The starting design is an 87-residue minibinder that lays its second helix across an SMI1/KNR4 family protein from Escherichia coli, with further contacts from its first helix and the region around the end of its fourth.

Target: MAIEISHGISNLDIEKISSLYGITFPNSYINFLSNYNGLFIGSNSYCSIPCLKVDDGEIEFQELYGINTSNPLFDLTKVNNIRDEIVVFKQPFIIGADPVDNFFLFSGNKNDAAIYYWDRTHIHFGDGFDYHEVNEEGNIYMIFEDFSDFYNAIISNVGGENNIIKVIF

Starting design: MKKSISEILGFASNWNLQRLKQIVYEALQEGKSAEEIYEKLKEYVKKNSNLPEEEQKKGLIYYLFVMAELSSRGEVYKEILEEALKR

Every structure and verdict here is a computer prediction, not a laboratory measurement. Mutations are always in the binder, and each variant is made from and compared with the baseline, the best design so far.

## Variant 1

Q: Ile5, in the first helix, rests against target Val100. Sort p.Ile5Arg by predicted binding: stronger, weaker or no change.

A: Weaker, so it is dropped. Arg5 hydrogen-bonds to target Thr121, which apparently does not repay the lost hydrophobic contact.

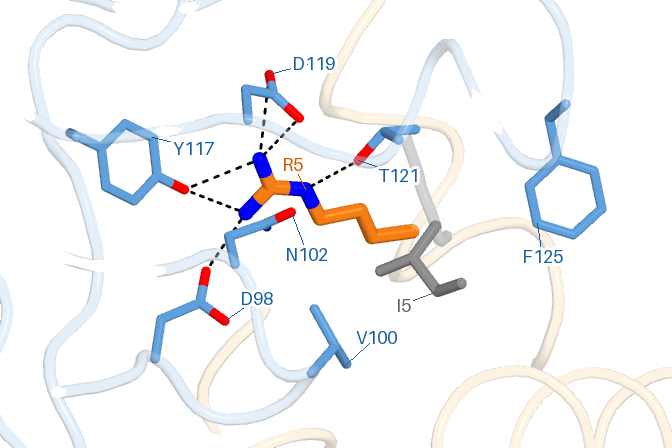
p.Ile5Arg near target Val100 and Thr121, with the old side chain gray, the new one orange and target residues blue. Here and below, any dashes link polar atoms that lie close in one sampled model; the text follows the consensus of the predictions, so the two can differ.

## Variant 2

Q: Lys2 touches target His122, Glu26 hydrogen-bonds to target Ser43, and Leu70 meets target Arg120, Thr121 and His124. True or false: p.Lys2Asn + p.Glu26Pro + p.Leu70Met lowers predicted binding.

A: True, sharply, and the baseline stays. No reliable binding arrangement emerges. Proline could disrupt the second helix, but its effect is not isolated.

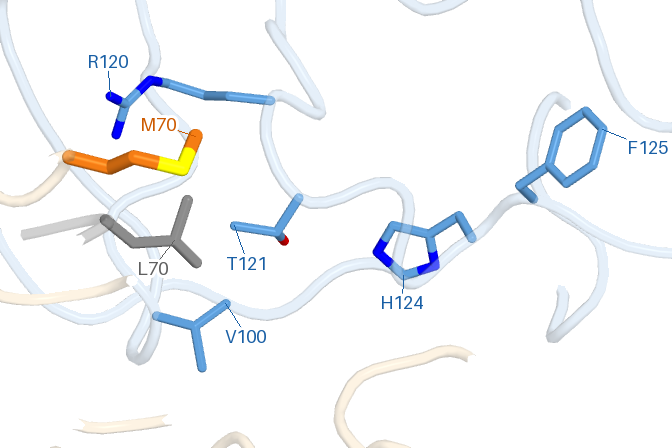
p.Leu70Met near target Arg120, Thr121 and His124.

## Variant 3

Q: Ile5 contacts target Val100, while Phe65, in the fourth helix, has no lasting target contact. Would p.Ile5Lys + p.Phe65Lys make predicted binding worse or better?

A: Better, and this becomes the baseline. Lys5 forms a salt bridge with target Asp98, hydrogen-bonds to Tyr117 and touches Thr121. Binder Leu9 now covers target Val100. The salt bridge, which Arg5 lacked, may help, though Lys65 could contribute without touching the target.

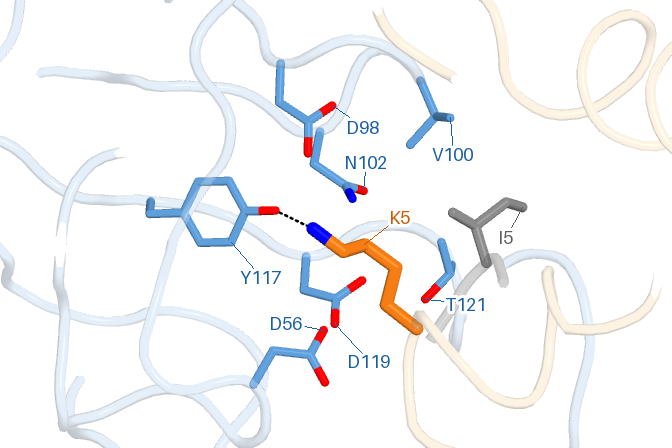
p.Ile5Lys near target Asp98, Tyr117 and Thr121, with the old binder overlaid on the new pose.

## Variant 4

Q: The main chain of Lys3 hydrogen-bonds to target His122, and Leu17 grazes target Glu60, Pro99 and Val100. Is p.Lys3Gln + p.Leu17His predicted to bind more strongly, more weakly or the same?

A: Much more weakly, so it is discarded. The complex cannot be modelled with confidence. Polar histidine may suit the Pro99 and Val100 surface poorly, but either mutation could be responsible.

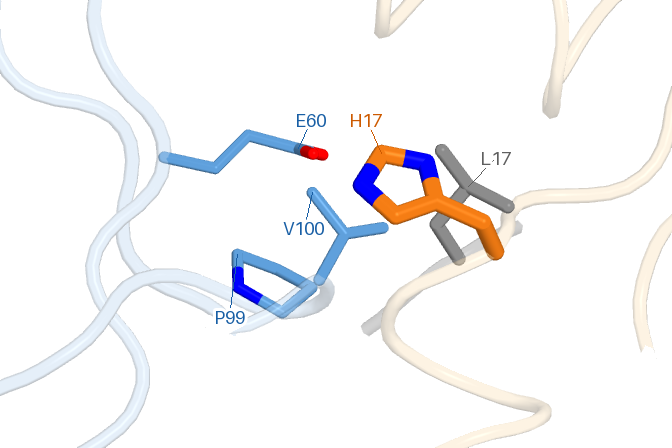
p.Leu17His overlaid on the earlier pose, near target Glu60, Pro99 and Val100.

## Variant 5

Q: Arg19, in the second helix, hydrogen-bonds to target Ser43. True or false: with p.Arg19Asn, expected binding falls below the baseline.

A: True, far below, and Arg19 stays. Asn19 only brushes target Ser43 and Asn44, and binder Lys5 loses its bonds to target Asp98 and Tyr117. Asparagine is probably too short to hold this loop.

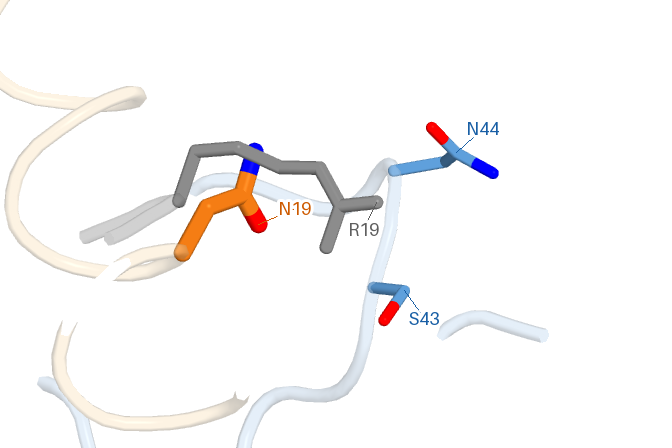
p.Arg19Asn beside target Ser43 and Asn44.

## Variant 6

Q: Arg73, in a loop, hydrogen-bonds to the target backbone at Pro72 and Leu73 and lies against its positive Lys78. Hypothetically, would p.Arg73His worsen or improve modelled binding?

A: Improve it, giving a new baseline. His73 keeps the bond to target Leu73 and adds one to Lys78. Being mostly neutral, histidine likely turns a repulsion into a favorable contact.

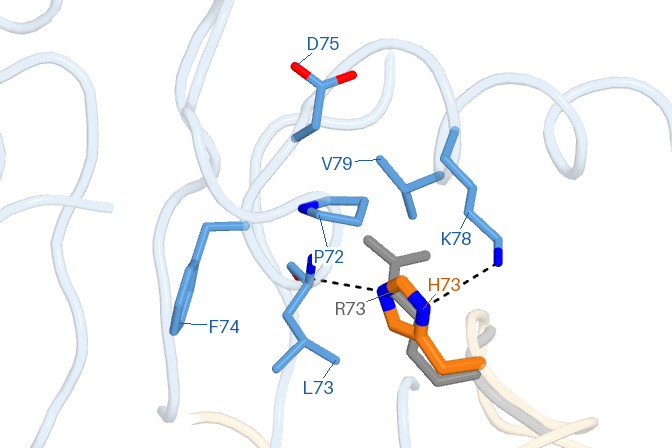
p.Arg73His near target Pro72, Leu73 and Lys78.

## Variant 7

Q: Glu69, in the fourth helix, hydrogen-bonds to target His124 and touches Phe125. Which prediction fits p.Glu69Tyr: stronger binder, weaker binder or no change?

A: Essentially no change, so Glu69 remains. Tyr69 makes the same contacts, suggesting that neither a charge nor a ring offers a special advantage here.

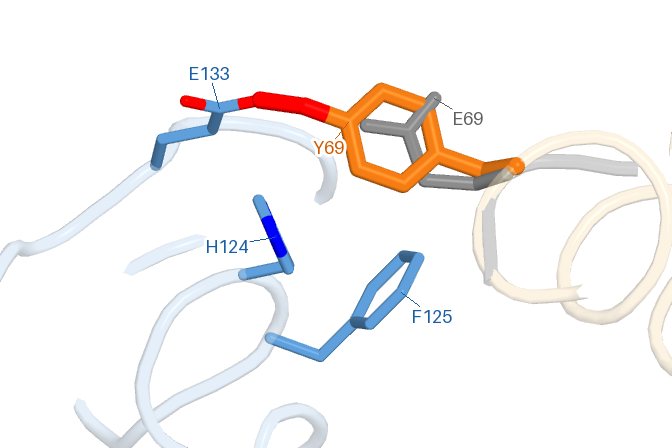
p.Glu69Tyr beside target His124 and Phe125.

## Variant 8

Q: Leu17, in the second helix, leans on target Val100. True or false: p.Leu17Val weakens predicted binding.

A: False; it is about equal, and Leu17 is retained. Val17 contacts target Pro99 and Val100, so a smaller hydrophobic side chain seems sufficient.

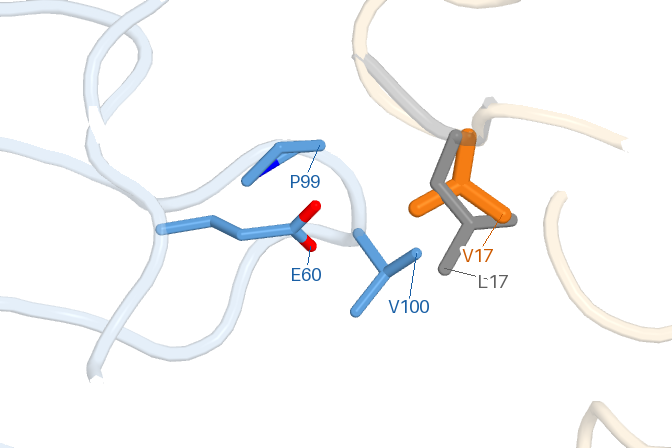
p.Leu17Val near target Pro99 and Val100.

## Variant 9

Q: Ile8 nestles against target Thr121, His122 and Phe125, while Ser72 touches target Val79 and hydrogen-bonds to Asp101. Would p.Ile8Lys + p.Ser72Pro be expected to bind worse or better?

A: Neither, and the baseline holds. Lys8 forms salt bridges with target Asp55 and Asp56. Pro72 sits against target Val79, Asp101 and Phe103 without serine's hydrogen bonds. Gains and losses may cancel.

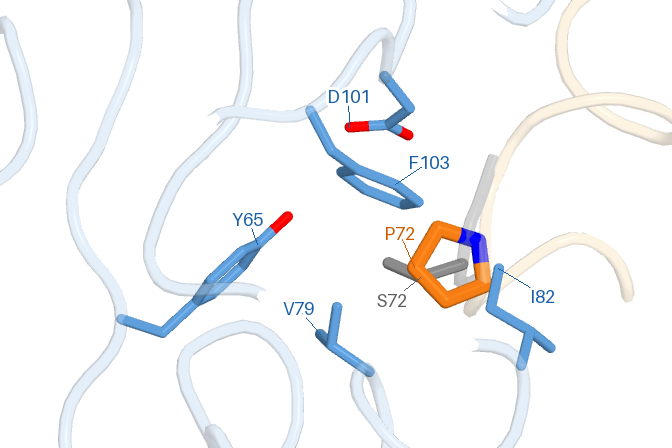
p.Ser72Pro near target Val79, Asp101 and Phe103.

## Variant 10

Q: Gln18 fits among target Tyr46, Gln62 and Pro99, hydrogen-bonding to the backbone of Cys47 and Phe61. Gln56 makes no consistent target contact. Sort p.Gln18Gly + p.Gln56Arg: is predicted binding stronger, weaker or unchanged?

A: Weaker, so both are dropped. Gly18 hardly reaches the target, binder Gln22 loses backbone partners at target Ile41 and Ser45, and Arg56 finds no partner. The emptied pocket is the likelier cause.

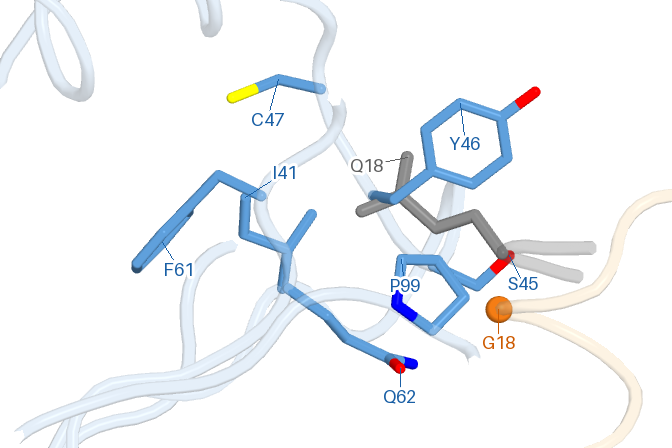
p.Gln18Gly near target Tyr46, Cys47, Phe61 and Gln62.

## Variant 11

Q: Tyr25, in the second helix, lies against target Phe40, Leu73 and Phe74. True or false: p.Tyr25Glu is predicted to bind less well than the baseline.

A: True, by a wide margin, and Tyr25 stays. The binder shifts, and Glu25 keeps only Phe40 from that patch while approaching target Glu63. Lost hydrophobic contact and repulsion between acids probably both hurt.

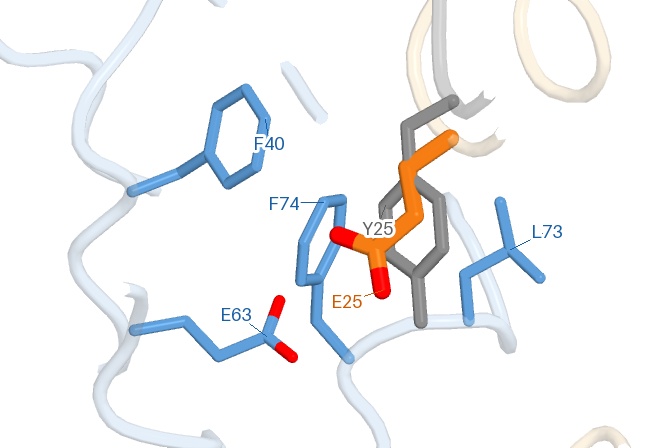
p.Tyr25Glu near target Phe40, Glu63, Leu73 and Phe74.

## Variant 12

Q: Gln18 bonds to the target backbone at Cys47 and Phe61, and Glu26 skims target Ser43. Would p.Gln18Arg + p.Glu26Gln make modelled binding worse or better?

A: Far worse, so it is set aside. Arg18 bonds instead to the backbone of target Asn44 and Ser45, while binder Gln22 loses bonds to target Gly42 and Ser45. Gln26 has no stable contact. Arginine may be too long for the pocket, though it is not tested alone.

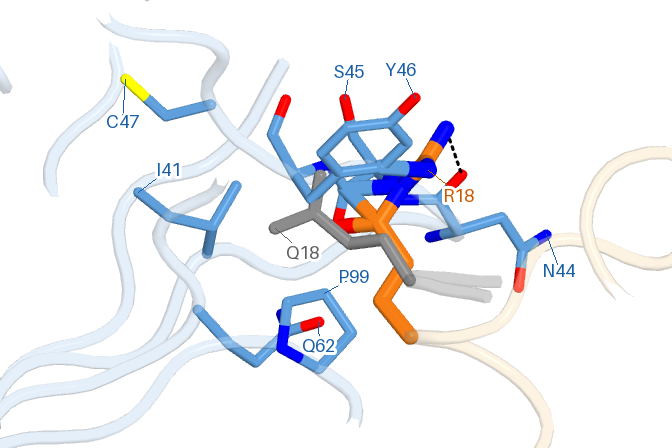
p.Gln18Arg near target Asn44, Ser45, Tyr46 and Cys47.

## Variant 13

Q: Tyr25 covers target Phe40, Leu73 and Phe74, Glu26 lightly touches target Ser43, and Met67 meets target Val100. Is p.Tyr25Phe + p.Glu26Asp + p.Met67Phe a stronger, weaker or equal binder in the prediction?

A: Much weaker, and it is not kept. Although each swap looks chemically mild, the binder's placement becomes uncertain, leaving no contacts to explain the loss.

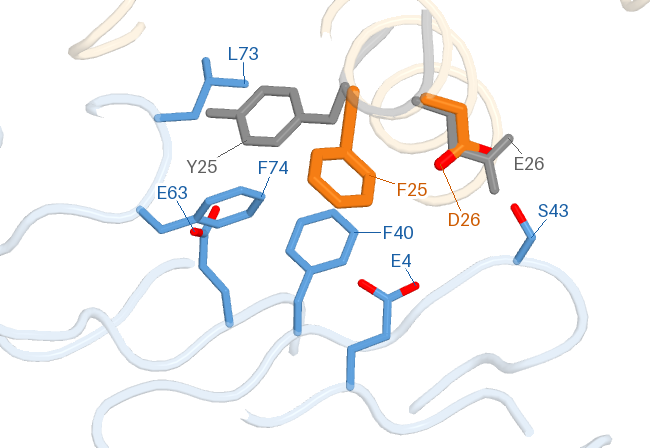
p.Tyr25Phe + p.Glu26Asp overlaid on the earlier pose, near target Phe40, Ser43 and Phe74.

## Variant 14

Q: Lys2 grazes target Glu137, Gln18 fills the pocket by target Tyr46, and Val66 touches target Phe125. True or false: p.Lys2Asp + p.Gln18Lys + p.Val66Ile reduces computed binding.

A: True, greatly, and the baseline stands. No trustworthy complex is found. Like arginine, lysine may fit position 18 poorly, but the other mutations cloud that inference.

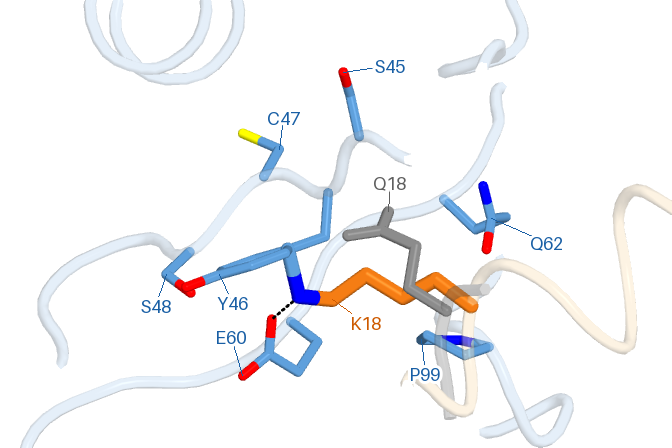
p.Gln18Lys near target Tyr46, Cys47 and Gln62.

## Variant 15

Q: Gln18 hydrogen-bonds to target Cys47 and Phe61, while Ala12 and Tyr62 have no persistent target contacts. Would p.Ala12Asp + p.Gln18His + p.Tyr62Asn be predicted to bind worse or better?

A: Better, and all three enter the baseline. His18 preserves those backbone bonds and adds close contact with target Cys47 and Glu60. Binder Lys5 switches from target Asp98 to Asp119. A compact polar ring plausibly fills the pocket well, although Asp12 and Asn62, still without target contacts, may share the credit.

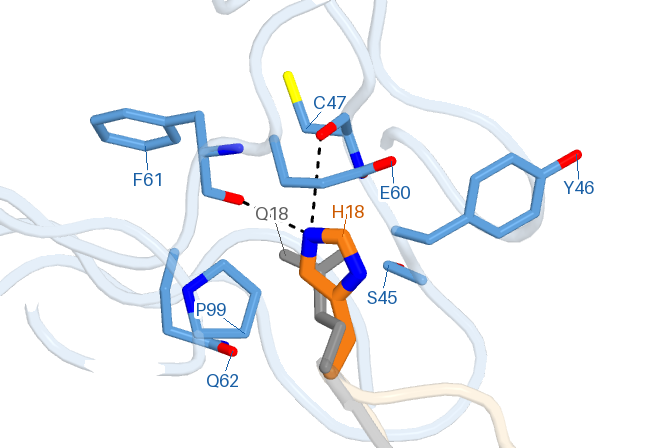
p.Gln18His near target Tyr46, Cys47, Glu60 and Phe61.

## Variant 16

Q: Lys21 forms salt bridges with target Glu63 and Asp101, Glu26 hydrogen-bonds to target Ser43 near Glu4, and Met67 touches target Val100. Sort p.Lys21Met + p.Glu26Tyr + p.Met67Phe by expected binding: stronger, weaker or no change.

A: Far weaker, so it is dropped. The binder moves: Met21 touches target Phe40 and Gln62, Tyr26 bonds to target Glu4, and Phe67 still meets Val100. Losing the salt bridges is a plausible, unisolated cause.

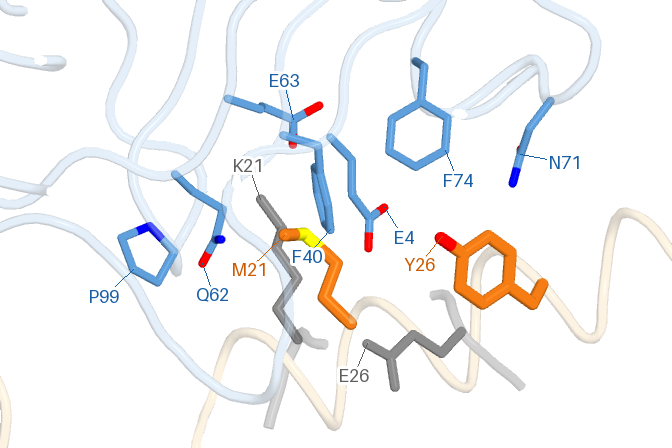
p.Lys21Met + p.Glu26Tyr near target Glu4, Phe40, Gln62 and Glu63.

## What the target wants

The best design is variant 15, carrying p.Ile5Lys + p.Ala12Asp + p.Gln18His + p.Tyr62Asn + p.Phe65Lys + p.Arg73His. Its interface is confidently modelled, and it is predicted to bind far better than the start.

Final design: MKKSKSEILGFDSNWNLHRLKQIVYEALQEGKSAEEIYEKLKEYVKKNSNLPEEEQKKGLINYLKVMAELSSHGEVYKEILEEALKR

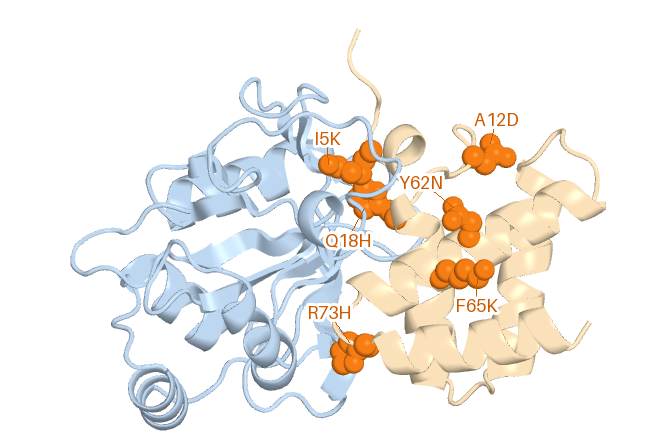
The final complex, with the target pale blue, the binder pale orange and side chains that differ from the start as orange spheres.

The predictions favor an interface carried by the binder's second helix. Single mutations support Arg19 reaching target Ser43 and aromatic Tyr25 covering target Phe40, Leu73 and Phe74. Combined mutations suggest histidine or glutamine at 18, bonding to the target backbone, and positive Lys21 between target Glu63 and Asp101. Binder Gln22 adds backbone bonds along target Ile41 to Ser45.

Around that core, the predictions favor histidine at 73 beside target Lys78 and, less certainly, lysine at 5 near the target's aspartates. Position 17 accepts leucine or valine, and 69 accepts glutamate or tyrosine.

They argue against arginine at 5, a positive charge facing target Lys78, a short side chain at 19 and an acid at 25. With less certainty, they also disfavor glycine or long basic residues at 18, removing the charge at 21, and replacing Glu26, which is only ever changed alongside other residues.